The surface this nanobody covers is a short strand and the neighbouring loops of an archaeal methyltransferase type 11 domain-containing protein. Aromatic side chains and a proline lie here among polar and charged residues.

The target sequence: MSKLEIGSGNKPKEGYLHFDIRNNVNADVVGDAKNLPFKDEEFSEVYSRFFLEHLFRKDAKIALREMYRVLKKEGTLEIIVPNIACFCKLFLNESGQKKEWALNKIYGFENYAEDHHYFGYDEETLKNFLIETGFREIERVKTEEQYLYLRAIK

The starting nanobody: QVQLVESGGGLVQAGGSLRLSCAASGSTFSKYTLGWYRQAPGKERELVAAINNDGQAGYADSVKGRFTISRDNAKNTVYLQMNSLKPEDTAVYYCNFYLRRYRGGEWESYDYWGKGTPVTVSS

Predicted complex (target, then binder):
Amino acid sequence: MSKLEIGSGNKPKEGYLHFDIRNNVNADVVGDAKNLPFKDEEFSEVYSRFFLEHLFRKDAKIALREMYRVLKKEGTLEIIVPNIACFCKLFLNESGQKKEWALNKIYGFENYAEDHHYFGYDEETLKNFLIETGFREIERVKTEEQYLYLRAIK
Amino acid sequence: QVQLVESGGGLVQAGGSLRLSCAASGSTFSKYTLGWYRQAPGKERELVAAINNDGQAGYADSVKGRFTISRDNAKNTVYLQMNSLKPEDTAVYYCNFYLRRYRGGEWESYDYWGKGTPVTVSS
């Protein structure tokens, strides 16, 4: 059974086929995830970590449709993004360096190329995107509050 | 009729290199997704690497950093450069040309496979 990992990282998941995402400079802003180089229903699992928030909302929905396409029926998506609700609370409740850190987690800095966030997710927003795409049995995996880790079924 | 012809397989010592080629005849495949699969004795066929029409590629964990997939659309050819070969890379390697498109109100799939080229990596 083939398993797909989408996204950059220093420690790729063992046993997964890896697809590195590159920011695409063409006008079709979907970039690498618009046209995943895989057949329909190739994978039993798709794992996407810290990728979706780097896409504009429209492009994120297209990328999710591609993840759905390459999954087998009954296949599992695991998706991890920053929890914007957590960082908004930190921004409102903290001062000084912690307040500025929260802003950095919300927007990313232009001084840190490739780290820009073009859309923010709370649990409801991400669940709604997954439902719109056709995923079902969507649940949040227990993890630190600052990350949304959702599991969904095709 | 479409035919896919693999070449470049053979026997090689561990640490060596091979370059597999797969050329398609009879049509143009510039919009296809191209891939290499492999099947070792007693195992299921597995995806090794794939490349889309934009040149974006994915690689199995076991080959990432050692293998490179590429394509030449003018020649309807997909390549697999295999470096730092290990005995566990021993398998029959198959090329695949794949397209799914919406035409005339329905989805059509075109899924072509080569006959395979054996690769043996000795220790």

Numbering is sequential along each chain, without any antibody scheme. All structures and binding effects here are computed, not measured, and may be mistaken.

At the start, the binder's T33, L47 and A50 cover a hydrophobic patch around the target's P37 and F38. CDR2 hydrogen-bonds to target N35, while R100 and D111 in CDR3 form salt bridges with target D40 and K39. Each mutant is compared with the parent, the best design so far.

I51Y+R100K comes out far behind in the prediction. In the parent, CDR2's I51 grazes target P37 and R100 pairs with target D40. The mutant has no reliable placement. Tyrosine may be too bulky, or lysine may not reproduce arginine's broad, branched contact.

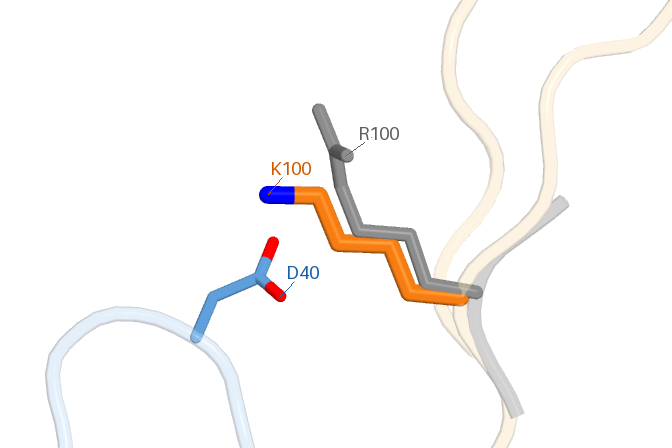
R100K near target D40, overlaid on the parent's pose, with the old side chain gray, the new one orange and target residues blue. In every panel, a dashed line is a polar contact in that particular model; some don't hold up in repeat predictions, and the text doesn't count them.

G58A+Y98Q is strongly disfavored by the calculation. G58 in CDR2 lies lightly against the target's L17 to F19, P37 and F38, and Y98 in CDR3 rests on target K39. No dependable complex emerges. Losing a ring that suits the lysine's hydrocarbon stem could matter, but the swaps cannot be separated.

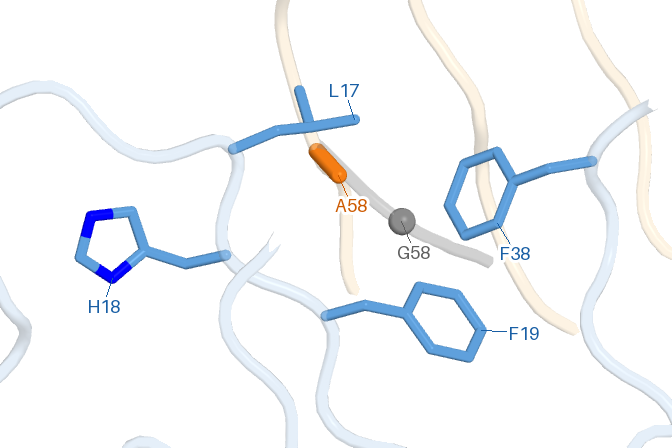
G58A beside target L17, H18, F19 and F38.

A50I+Y98E is predicted to bind much more weakly. CDR2's A50 sits against target P37 and F38, where isoleucine may not fit. Glutamate might seem a good partner for target K39, but target D40 is next door. With the pose uncertain, both explanations are guesses.

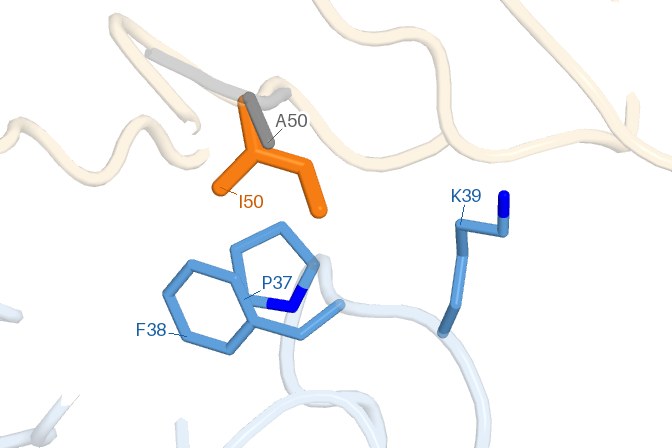
A50I on the parent's pose, with target P37, F38 and K39.

The calculation also puts Y98H+R100L far behind. It shrinks the ring that lay on target K39 and removes the charge that paired with target D40. The binder finds no convincing position, perhaps because CDR3 needs its hold on this charged loop.

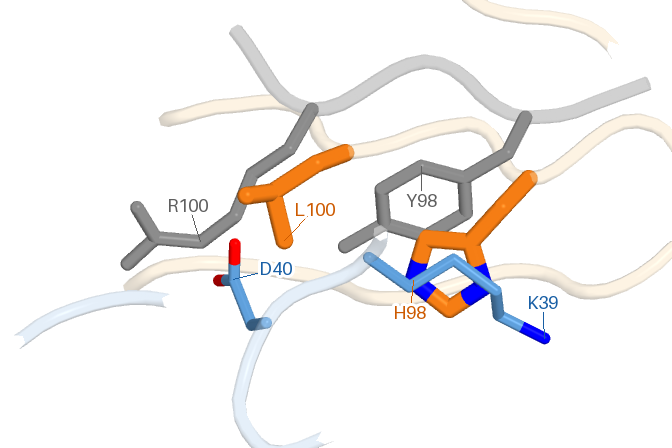
Y98H and R100L on the parent's pose, with target K39 and D40.

Q56I comes out ahead in the prediction and becomes the parent. The CDR2 glutamine lay against target F19 and D32, and isoleucine keeps only the D32 contact. Binder L47 and A50 lose some packing too, so the contacts do not explain the gain.

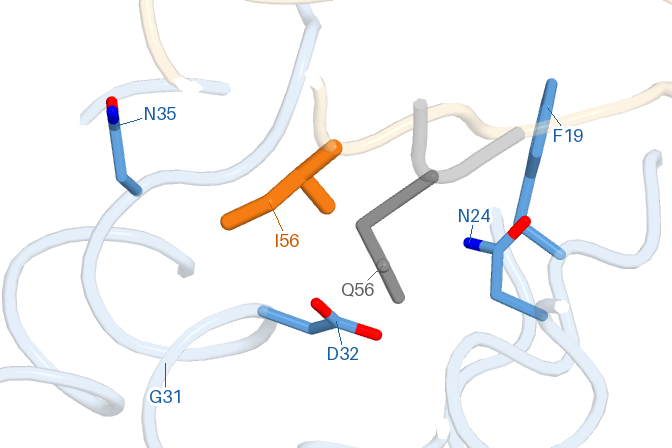
Q56I among target F19, N24, G31, D32 and N35.

For A50V+G58M+D111W, predicted binding is much weaker. Two small residues near target P37 grow, and the salt bridge from D111 to target K39 is given up. Crowding or the lost charge could account for the absence of a trustworthy pose.

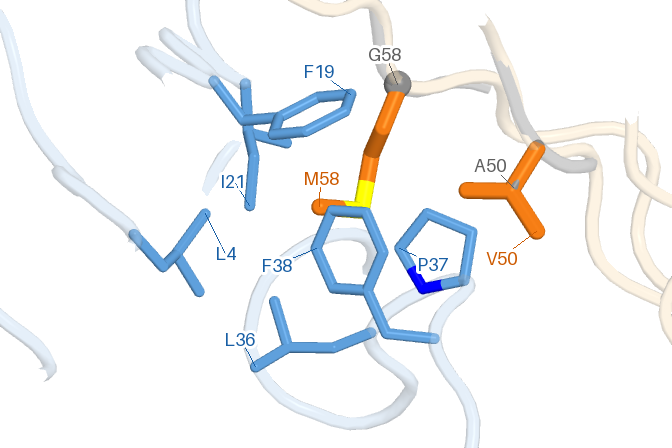
A50V and G58M on the parent's pose, with target L4, F19, I21, L36, P37 and F38.

N53D+Y98D is heavily disfavored by the calculation. In the parent, CDR2's N53 hydrogen-bonds to target N35 and Y98 covers target K39. The mutant cannot be placed with confidence. Aspartate lacks both the amide's hydrogen-bond donor and the tyrosine's ring, and either loss may hurt.

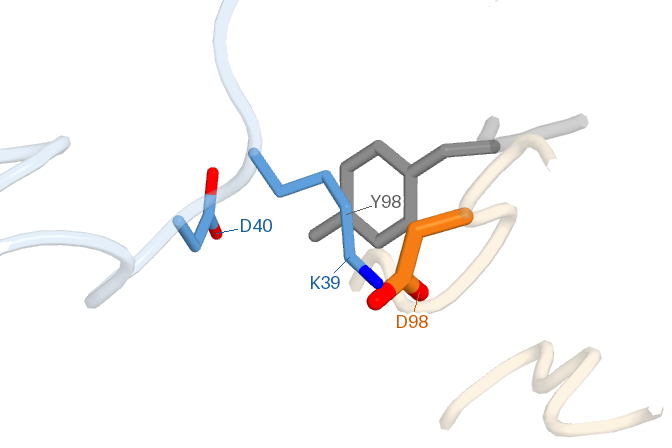
Y98D on the parent's pose, with target K39 and D40.

D54Y+A57V+Y59W, all in CDR2, falls behind in the prediction. Y54 lies against target N35 where aspartate made a hydrogen bond, V57 only brushes target F19 and P37, and W59 gains a backbone hydrogen bond with target H18. The binder shifts, and N53 also loses its bond to N35. That polar anchoring may be worth more than the added bulk.

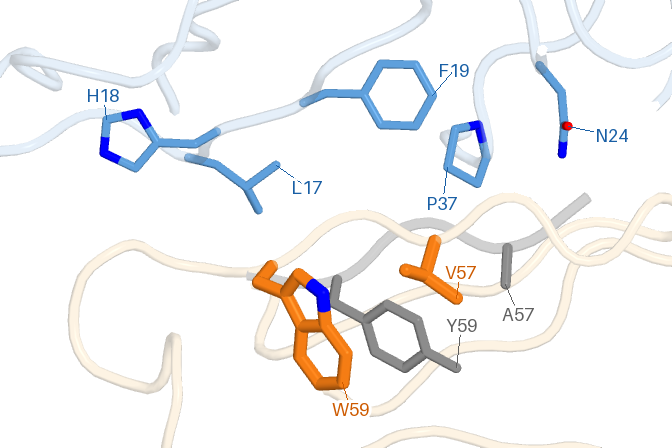
A57V and Y59W near target L17, H18, F19, N24 and P37.

A50M+G55T is predicted to bind far more weakly, with no settled pose. A50 rested on target P37, while G55 in CDR2 had no consistent contact. Methionine may crowd the interface, or threonine may resist a backbone turn that glycine allows.

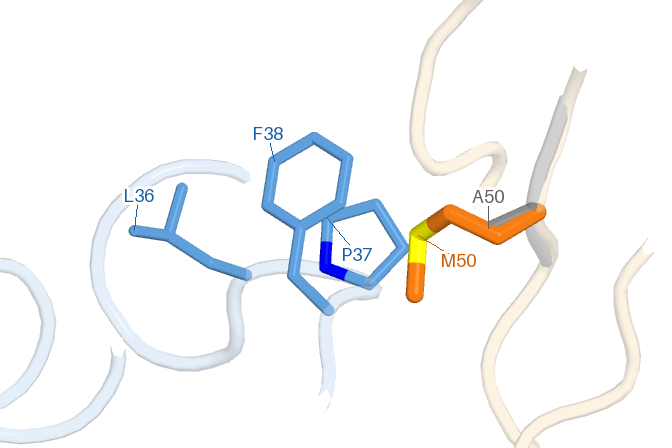
A50M on the parent's pose, with target L36, P37 and F38.

N52S+D111E comes out far behind in the prediction. CDR2's N52 bonds to the backbone of target N35 and lies on P37, while D111 pairs with target K39. Both swaps are conservative, yet the placement becomes unreliable. These polar contacts may depend on exact side-chain length.

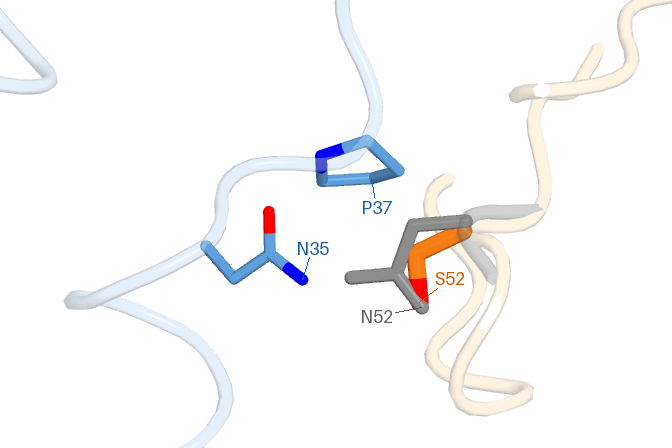
N52S on the parent's pose, with target N35 and P37.

T33I+Y59H is favored by the calculation and is carried forward. In CDR1, threonine hardly reached target P37, whereas isoleucine packs against both P37 and F38. H59, like the tyrosine, makes only glancing contacts. Nearby, I56 gains target F19 and P37, A50 trades P37 for F38, and binder D61 loses a hydrogen bond to target H18. Better hydrophobic coverage is the likely benefit, though neither swap is tested alone.

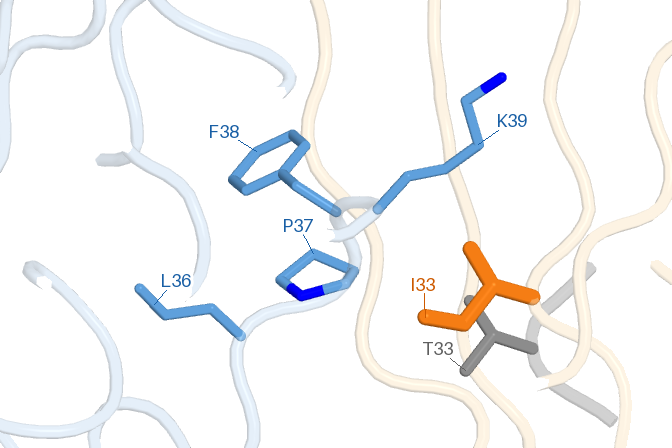
T33I beside target L36, P37, F38 and K39.

Predicted binding is much weaker for I33W+D54S+A57I. W33 keeps target F38 but exchanges P37 for R69, and S54 loses the hydrogen bond to target N35. I57 skims more of the target than alanine did without packing firmly, and Y98 loses contact with target D40. An oversized ring and a short polar side chain are both plausible causes.

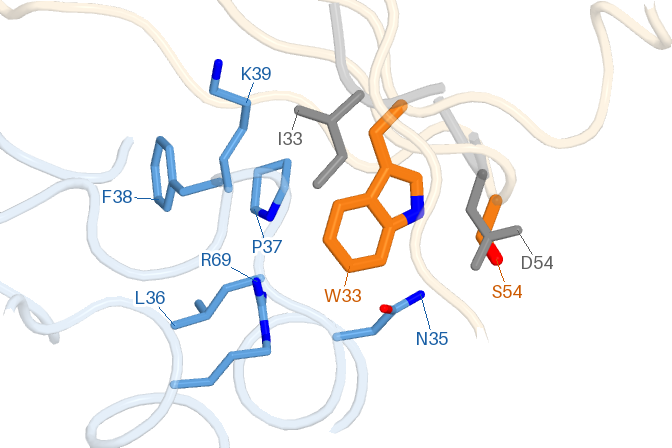
I33W and D54S with target N35, L36, P37, F38, K39 and R69.

A50M alone is strongly disfavored by the calculation. Methionine touches target F38 just as alanine did, but its neighbours suffer: I33 loses F38, I56 loses target F19, and D61 loses its bond to the backbone of target H18. Binder R100 also comes close to the like-charged target R69. The longer side chain seems to wedge the surfaces out of register, which fits the earlier results with larger residues here.

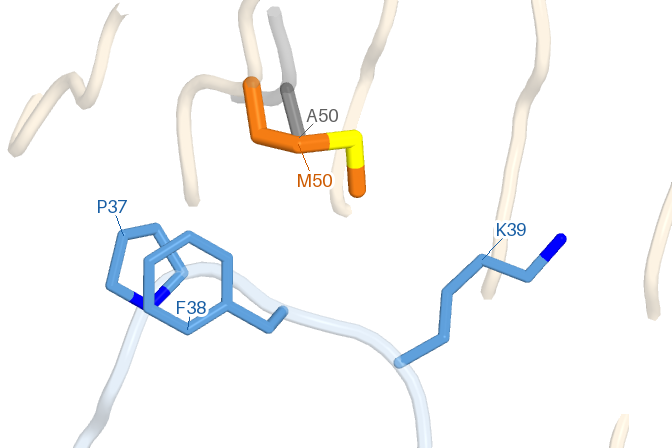
A50M against target P37, F38 and K39.

D54E+A57F+G58A is predicted to bind more tightly and takes over as parent. E54 preserves the hydrogen bond to target N35. Where A57 made only slight contact, F57 lies along target R22, N23 and N24 and forms a backbone hydrogen bond with R22. A58 turns glycine's light touch into packing on target F19, I21 and F38, although A50 loses its packing on F38. CDR2 appears to seat more fully along the strand, but credit belongs to the group. G58A is evidently tolerated here, so its earlier showing may reflect Y98Q or the different parent.

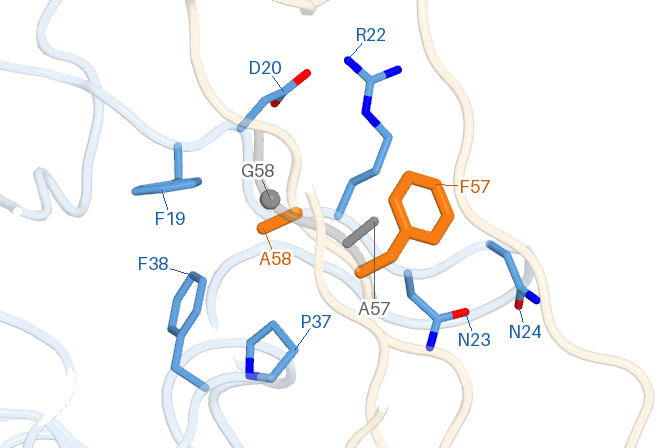
A57F and G58A with target F19, D20, R22, N23, N24, P37 and F38.

A50M+I51M comes out far behind in the prediction. M50 presses on target F38 and K39, where alanine just grazed P37 and F38, and M51 stays as marginal to P37 as isoleucine was. Again I33 loses F38, suggesting that bulk at position 50 gains contact at a neighbour's expense.

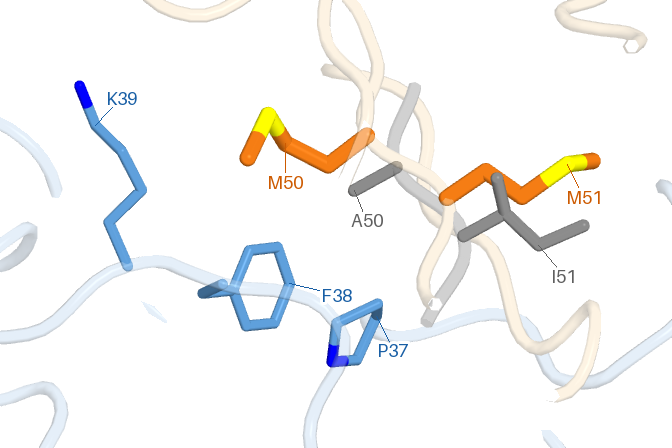
A50M and I51M near target P37, F38 and K39.

The best design overall carries T33I+D54E+Q56I+A57F+G58A+Y59H. It is predicted to bind much more tightly than the starting nanobody, with a confidently modelled interface.

Its sequence: QVQLVESGGGLVQAGGSLRLSCAASGSTFSKYILGWYRQAPGKERELVAAINNEGIFAHADSVKGRFTISRDNAKNTVYLQMNSLKPEDTAVYYCNFYLRRYRGGEWESYDYWGKGTPVTVSS

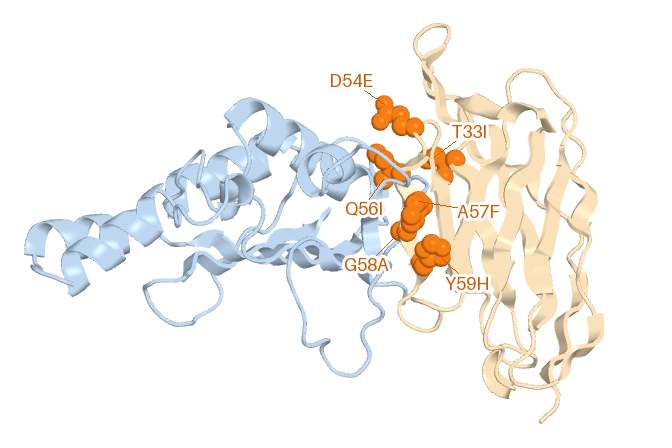
The final complex, with the target pale blue, the binder pale orange and side chains that differ from the start as orange spheres.

For this target, the predictions favor modest hydrophobic side chains over its F19, P37 and F38: isoleucine at binder positions 33 and 56, leucine at 47 and alanine at 58, with position 50 kept as small as alanine. They also favor CDR2 running along the target's strand, with phenylalanine at 57 over R22 to N24 and the backbones of binder residues 57, 59 and 61 bonded to target R22, D20 and H18.

Around that core, the favored design keeps specific polar partners. Binder N52 and E54 hold target N35, K64 pairs with target D20, and Y37 bonds to target E42. On the charged loop, binder N96 and D111 meet target K39, R100 meets target D40, and the ring of Y98 spans both.

The clearest thing to avoid is bulk at position 50. Mutants that replace Y98, R100, D111 or N52, put tryptophan at 33, or give up the hydrogen bond from 54 are also disfavored, though those swaps always come with others and their individual costs remain uncertain.